The target is UPF0250 protein OFPI_40290, a bacterial protein, and the sequence used here may be just one domain of it.

Target sequence: MNKVTSTKKSKDTLPPKIEFPCADYPIKVIGHNSSGFQDYVLQVMAKYDQHLDLQRVTHQDSKNGKFRSVRLFMTAQSEQQLVDLNAEFKASGKVVTVL

The binder is a minibinder of 94 residues.

Starting sequence: DEEEEEEIIYEKKIMSFDMSYGKLTANVSMWEIEKDGKKYIIADAQIYSKGKLKYRVYIELEVEDDDDEDDRLEKVLSKIIEIMKKLEEEEKEQ

Predicted starting complex, target first:
């Protein structure tokens, strides 16, 4: 009896470096579906990118209606700015994850 | 001479992310694998309470043909939140 199981993993690569300022940095914020979630996301974003293009903001409810995602693009000035933005979203209690 | 058939499980890392539910947080790694001709999403979640790693959960979800990237992510989130909710409730009973 011959049974052989093998596993292949994706090749590890170094992540590409992000140069700042980074225009059109994509952000997706996922939270529990509530009537004020998109407004909350935009209020936070206004602190970090005062020229946010609202025409490029989209949202989608999950098929089961439990989540709402908000997609947008920002001009990211630094890695620290992204760290601070992520920390503010995480501290809110309204956000499940930021991608 | 007998020919061996290998079951090859292809693991393709999709993404890693942090998530929150209530007072719990989780670090999640998502992978796509294929076995027996079907594709699955694997999620490995390390769940923290009060900054301390308390639980580890491994989930396997079958991919449907009409699932897009967001559908797959939302299936994983939904399942992990369901588990985190139960774990948080059990911690309150202790």
């Amino acid at each position: 009896m011959n049974k052989v199981t093998s596993t292949k993993k994706s090749k590890d690569t170094l992540p590409p470096k992000i140069e700042f300022p980074c225009a059109d940095y994509p952000i997706k914020v996922i939270g529990h579906n509530s009537s004020g979630f998109q407004d909350y996301v935009l209020q936070v974003m206004a602190k970090y990118d005062q020229h946010l293009d609202l025409q490029r903001v989209t949202h989608q409810d999950s098929k089961n209606g439990k989540f709402r995602s908000v997609r947008l693009f920002m001009t990211a000035q630094s890695e620290q700015q992204l760290v601070d933005l992520n920390a503010e979203f995480k501290a809110s209690g309204k956000v499940v994850t930021v991608l | 001479d007998e020919e061996e058939e290998e079951e090859i499980i292809y693991e393709k890392k999709i993404m890693s992310f942090d998530m929150s539910y209530g007072k719990l947080t989780a670090n999640v790694s998502m992978w796509e694998i294929e076995k027996d001709g079907k594709k699955y999403i694997i999620a490995d979640a390390q769940i923290y309470s009060k900054g301390k790693l308390k639980y580890r959960v491994y989930i396997e979800l079958e991919v449907e043909d009409d699932d897009d990237e967001d559908d797959r992510l939302e299936k994983v989130l939904s399942k992990i939140i369901e588990i985190m909710k139960k774990l948080e409730e059990e911690e309150k009973e202790q």

The site on the target spans strand residues (K28, I30, H32, Q60, D61, F67, S69, R71 and V96 to L99), loop residues (S62 to N64, K66 and V95) and helix residues (N86, F89 and K90). All structures and binding effects here come from prediction, and none is measured. Each trial mutates the parent sequence, the best binder so far. The first parent is the starting design, which cannot be placed on the target with confidence.

## Trial 1: E4L and E11D

E4L puts a hydrophobic residue in a binder loop, and E11D shortens an acidic side chain in the first strand. Neither glutamate has a known partner. The pair is predicted to leave the binder about as sticky as before. Its placement remains uncertain, and the parent sequence stays.

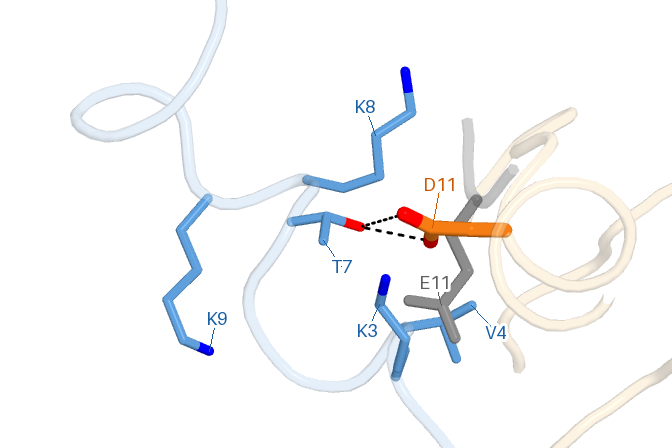
E11D is shown with the old side chain in gray, the new one in orange, and target residues K3, V4, T7, K8 and K9 in blue. The close-ups each come from a single predicted structure, whose polar contacts are dashed; the text goes by what most predictions agree on, which may be fewer bonds.

## Trial 2: E6D

E6D shortens another loop glutamate with no assignable contacts. The model estimates essentially no change in binding. The charge is conserved and no reliable complex emerges, so the mutation is set aside.

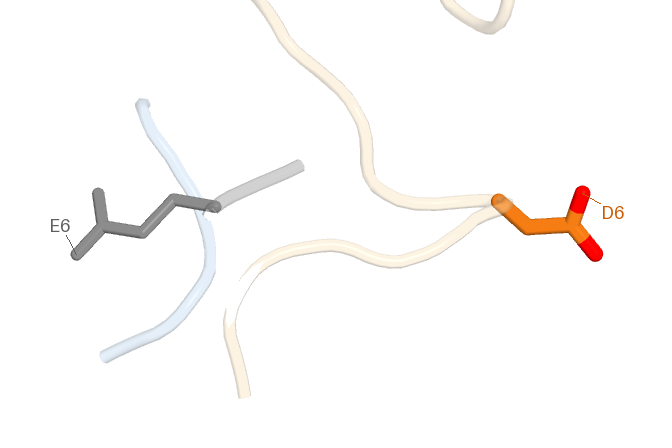
E6D is shown with the old binder laid onto the new pose and no target residue near enough to draw.

## Trial 3: S78N

S78N replaces a small hydroxyl side chain in the binder's helix, its partners unknown, with a larger amide. In silico, affinity declines relative to the parent sequence. With neither version confidently docked, contacts cannot explain the drop, and serine stays.

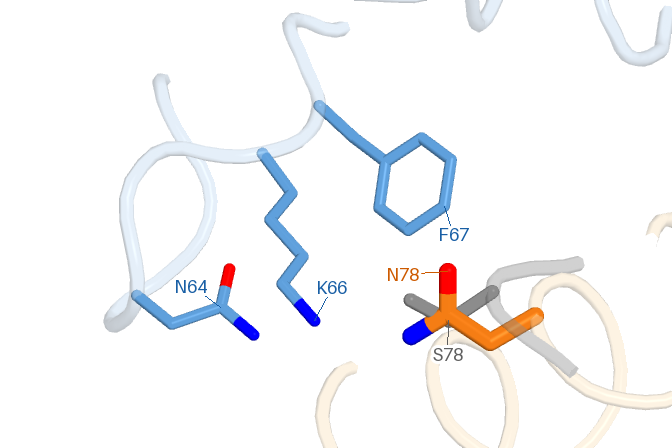
S78N is shown with target residues N64, K66 and F67.

## Trial 4: L73F

L73F puts an aromatic ring in place of a helix leucine that has no established contacts. The mutation compromises predicted affinity. The binder still has no dependable position on the target, so the cause is unclear. Leucine is retained.

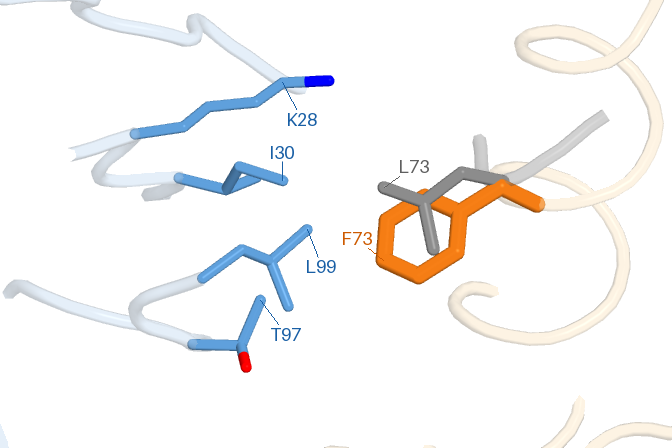
L73F is shown with target residues K28, I30, T97 and L99.

## Trial 5: E74F

E74F exchanges an acidic helix residue, also without established contacts, for an aromatic one. It is predicted to render the binder far stickier toward the target.

A confident complex appears, with F74 resting against target I30, Q60, D61, S62, F67, R68 and S69. The ring probably anchors the helix by covering the nonpolar surfaces of I30 and F67, where a carboxylate would be costly to bury. This variant becomes the parent sequence.

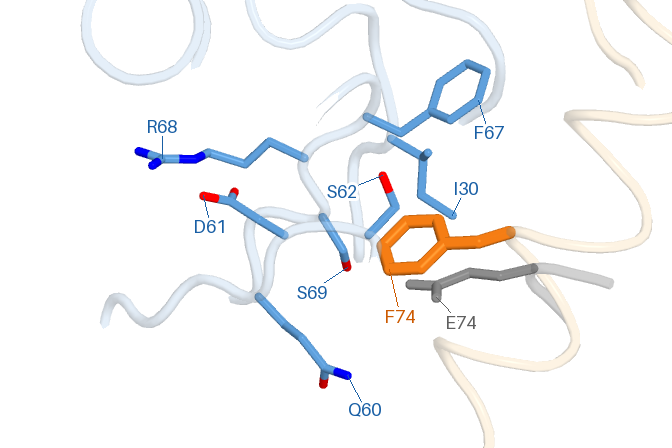
E74F is shown with target residues I30, Q60, D61, S62, F67, R68 and S69.

## Trial 6: S78V

Binder S78 just grazes target F67, and S78V makes it hydrophobic. The model estimates that binding falls sharply, and the binder can no longer be placed reliably. Valine branches at its beta carbon, which suits helices poorly and may disturb the turn next to F74. The mutation is dropped.

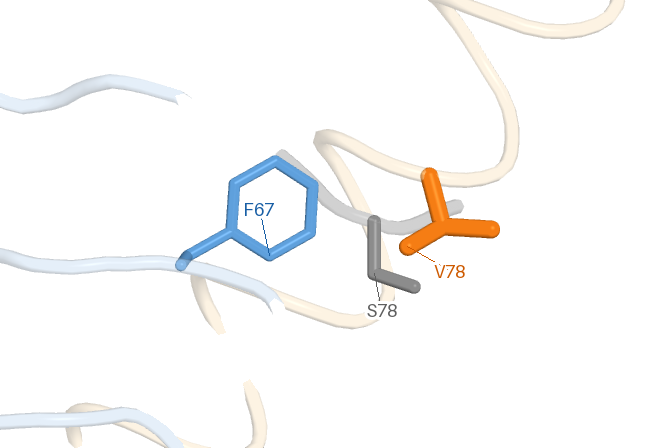
S78V is shown with target residue F67.

## Trial 7: S78I

S78I tries a longer hydrophobic side chain at the same light contact with target F67. In silico, affinity falls below that of the parent sequence, though less steeply than with valine. I78 does pack against F67, so added contact alone is not enough. Beta branching, or a nonpolar group near the target's polar loop, may offset the gain. S78 remains.

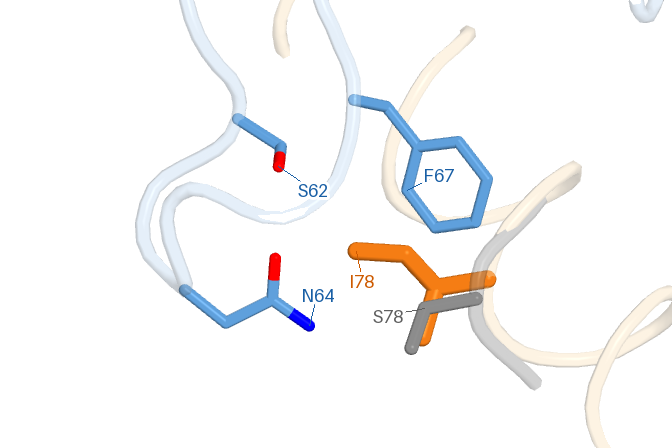
S78I is shown with target residues S62, N64 and F67.

## Trial 8: M19I and S49L

M19I changes a first-strand residue that lies against target V96. S49L changes a third-strand residue with no consistent target contact. Together they severely compromise predicted affinity.

I19 still meets V96 and L49 finds no steady partner, while binder L73 loses its contact with target L99. Either mutation could subtly alter how the binder's sheet and helix fit together. Neither is kept.

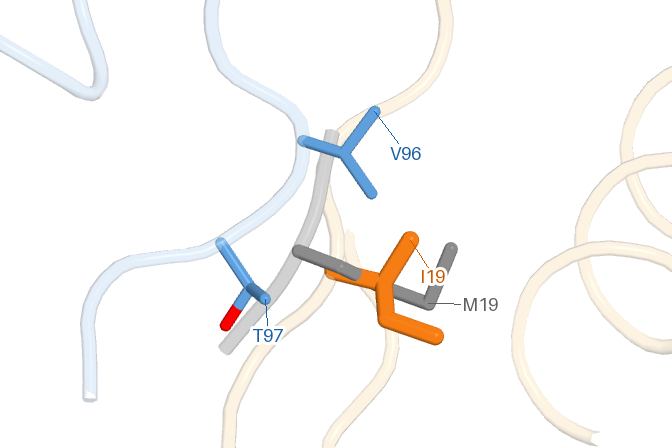
M19I is shown with target residues V96 and T97.

## Trial 9: M15Y and F74Q

M15Y replaces a strand methionine that touches target L99. F74Q removes the ring lying across the target patch around I30, S62 and F67. The pair is predicted to make the binder far less sticky.

No confident complex remains. F74Q is the likelier cause, since a polar amide resembles the original glutamate more than the ring, but this trial cannot separate the mutations. Both are discarded.

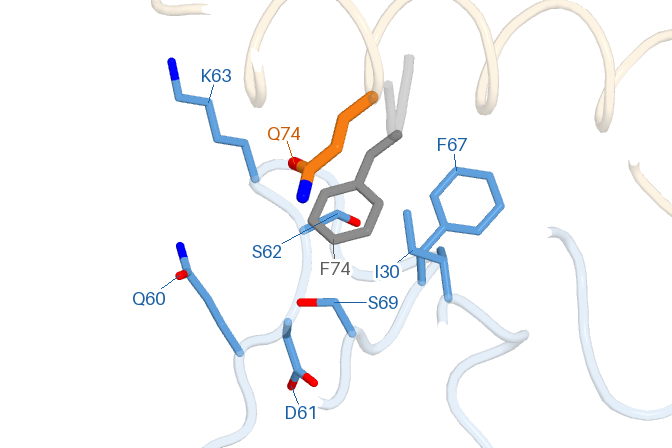
F74Q is shown with target residues including I30, Q60, S62, F67 and S69.

## Trial 10: S20W and I81L

S20W enlarges a strand residue whose backbone hydrogen-bonds to the backbone of target V96. I81L reshapes a helix residue touching target F67 and V96. The model estimates a large boost in binding.

W20 keeps the backbone bond and spreads over target N86, K90 and V95 to V98, while L81 keeps the same partners. The binder shifts, and F74 loses touch with target Q60 and R68. The indole plausibly adds a second anchor between the target's strand and helix, although leucine's greater helix preference may also contribute. Both mutations enter the parent sequence.

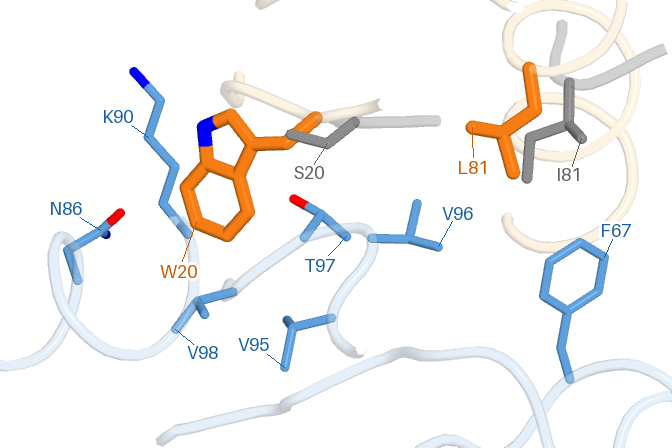
S20W and I81L are shown with target residues F67, N86, K90 and V95 to V98.

## Trial 11: F17M and F74W

F17M replaces a strand ring that touches target L99. F74W enlarges the ring contacting target I30, D61, S62, F67 and S69. In silico, affinity declines steeply.

M17 still reaches L99, but W74 retains only I30, S62 and F67. As the binder moves, its L77 gains target F67, its W20 stops packing against target V96, and its D66 and D67 lose their salt bridges to target K63. The indole may be too bulky here, though F17M could share the blame. The parent sequence is unchanged.

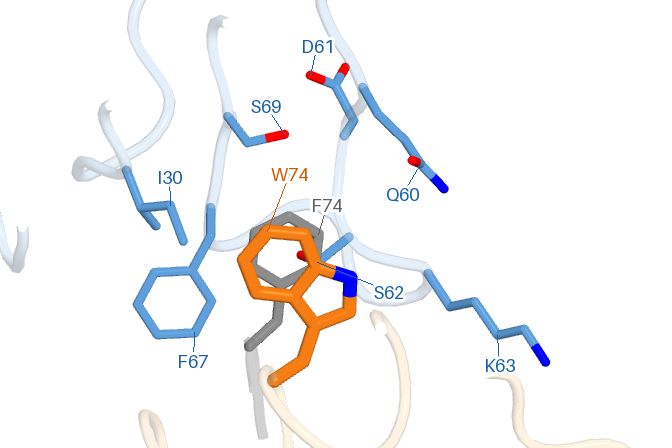
F74W is shown with target residues including I30, D61, S62, K63, F67 and S69.

## Trial 12: E64P

E64P stiffens a binder loop at a residue with no lasting target contact. The mutation spares predicted affinity without improving it. P64 also finds no partner. The binder shifts, and its F74 regains target Q60, while its D66 loses target K63 and its L73 loses target I30. These changes may roughly cancel, and E64 stays.

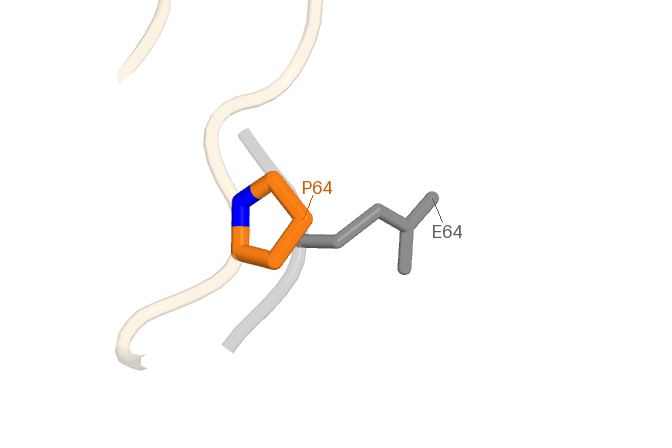
E64P is shown with no target residue close enough to draw.

## Trial 13: F74L

F74L keeps hydrophobic character but removes the ring that contacts target I30, D61, S62, F67 and S69. It is predicted to leave the binder much less sticky.

L74 touches only S62. The binder shifts, breaking the salt bridge from its D66 to target K63 and the hydrogen bonds from its D68 and D70 to target Q60 and S69, respectively. The flat ring seems both to cover the patch and to position the neighboring polar contacts. F74 is retained.

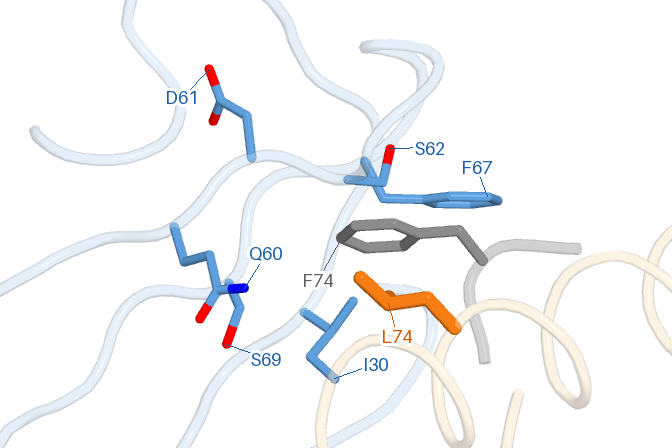
F74L is shown with target residues I30, Q60, D61, S62, F67 and S69.

## Trial 14: L77Y

Binder L77 nestles against target I30, V96 and T97, and L77Y introduces a larger ring with a hydroxyl. The model estimates that binding is greatly diminished. The complex is no longer confidently placed, which suggests that this snug, largely nonpolar spot cannot accommodate tyrosine's bulk or polar tip. Leucine stays.

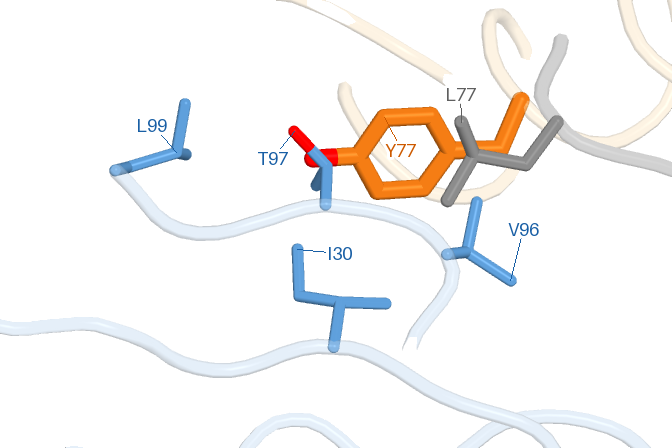
L77Y is shown with target residues I30, V96, T97 and L99.

## Trial 15: M15Y

M15Y now comes alone, replacing the methionine against target L99. In silico, affinity is on par with the parent sequence. Y15 keeps that contact as the binder shifts, so the position appears to tolerate a ring. This supports F74Q as the main problem in trial 9, although the parent differed then. M15Y is not adopted.

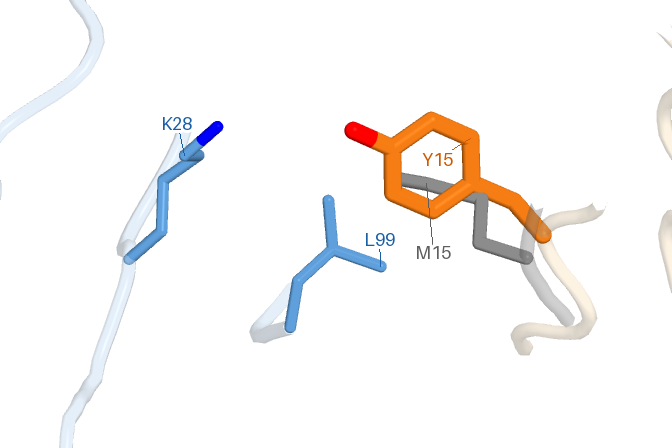
M15Y is shown with target residues K28 and L99.

## Trial 16: K13F and S78D

K13F changes a strand lysine with no steady target contact. S78D adds negative charge at the helix position now resting against target F67. The pair boosts predicted affinity.

F13 makes no consistent target contact. D78 keeps F67, hydrogen-bonds to target N64 and forms a salt bridge with target K66, while a shift returns binder F74 to target Q60. Charge pairing is a plausible explanation, since asparagine, valine and isoleucine cannot supply it, but K13F may contribute indirectly. Both mutations join the parent sequence.

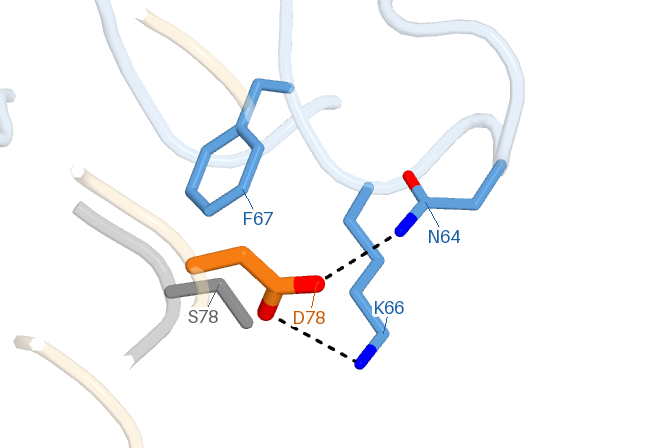
S78D is shown with target residues N64, K66 and F67.

## Trial 17: F17P and S29D

F17P replaces the first-strand ring against target L99. S29D adds charge at a second-strand position without a regular target partner. The pair is predicted to make the binder less sticky.

P17 only brushes target T97 and L99, D29 finds no steady partner, and binder W20 no longer packs against target V96. Proline lacks a backbone NH and may distort the strand leading to W20, though S29D is not cleared. Neither is carried forward.

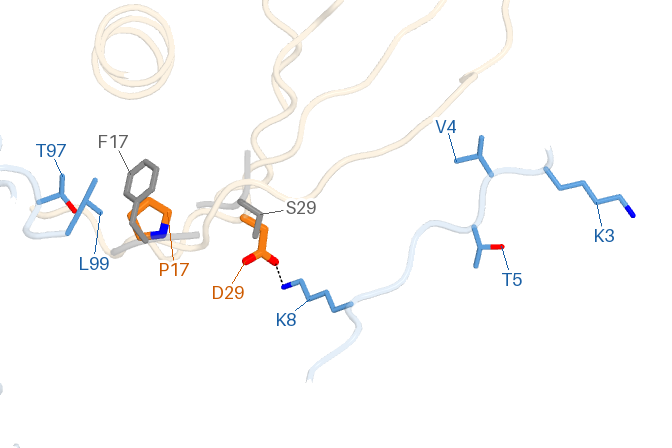
F17P and S29D are shown with target residues K3, V4, T5, K8, T97 and L99.

## Trial 18: Y21F and F74V

Y21F removes the hydroxyl from a strand tyrosine that grazes target H32. F74V shrinks the residue covering target I30, Q60, D61, S62, F67 and S69. The model estimates diminished binding.

F21 has no steady contact, and V74 reaches only S62 and F67. In the shifted complex, binder T25 gains a hydrogen bond to target K90, but binder D68 and D70 lose target Q60. Reduced coverage at position 74 probably matters, although the contacts do not explain why this pair costs less than F74L alone. The parent sequence stands.

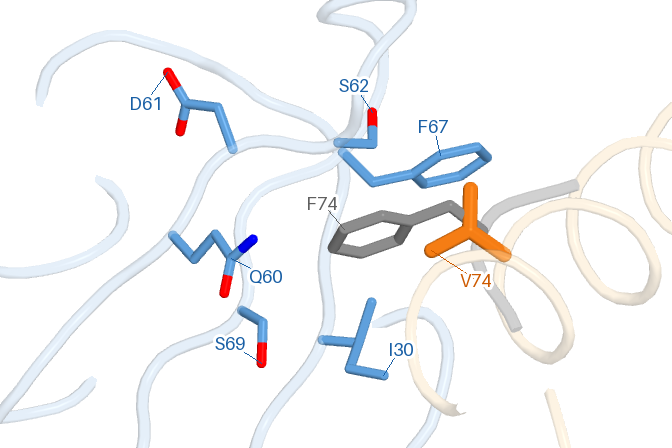
F74V is shown with target residues I30, Q60, D61, S62, F67 and S69.

## The final design

The best design comes from trial 16 and carries K13F, S20W, E74F, S78D and I81L. Its interface is confidently modelled, and it is predicted to bind far better than the starting design.

Final sequence: DEEEEEEIIYEKFIMSFDMWYGKLTANVSMWEIEKDGKKYIIADAQIYSKGKLKYRVYIELEVEDDDDEDDRLFKVLDKILEIMKKLEEEEKEQ

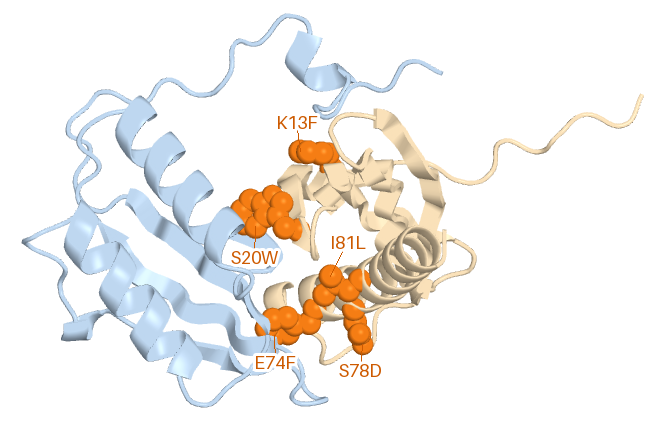
The whole final complex is shown with the target in pale blue, the binder in pale orange, and side chains that differ from the start as orange spheres.

## What this target wants

The predictions favor a binder that presents a helix and a strand together. On the helix, phenylalanine at position 74 has the clearest support, covering the target patch around I30, S62 and F67. Binder L73, L77 and L81 extend that nonpolar face across target I30, F67, V96 and L99.

On the strand, the favored design has a large aromatic at position 20. W20 lies against target N86, F89, K90 and V95 to V98 while bonding to the V96 backbone. Binder D18 adds a backbone hydrogen bond to target T97, M19 meets target V96, and M15 and F17 cover target L99.

Acidic residues suit the rim. Binder D66, D67 and D71 pair with target K63, binder D70 with target K28 and R71, and binder D78 with target K66. The benefits of W20, L81 and D78 remain inferences, since none is tested alone.

The predictions disfavor replacing binder F74 with polar, smaller or bulkier residues, placing tyrosine at 77, and using beta-branched hydrophobic residues at 78. Proline within the contacting strand is also suspect.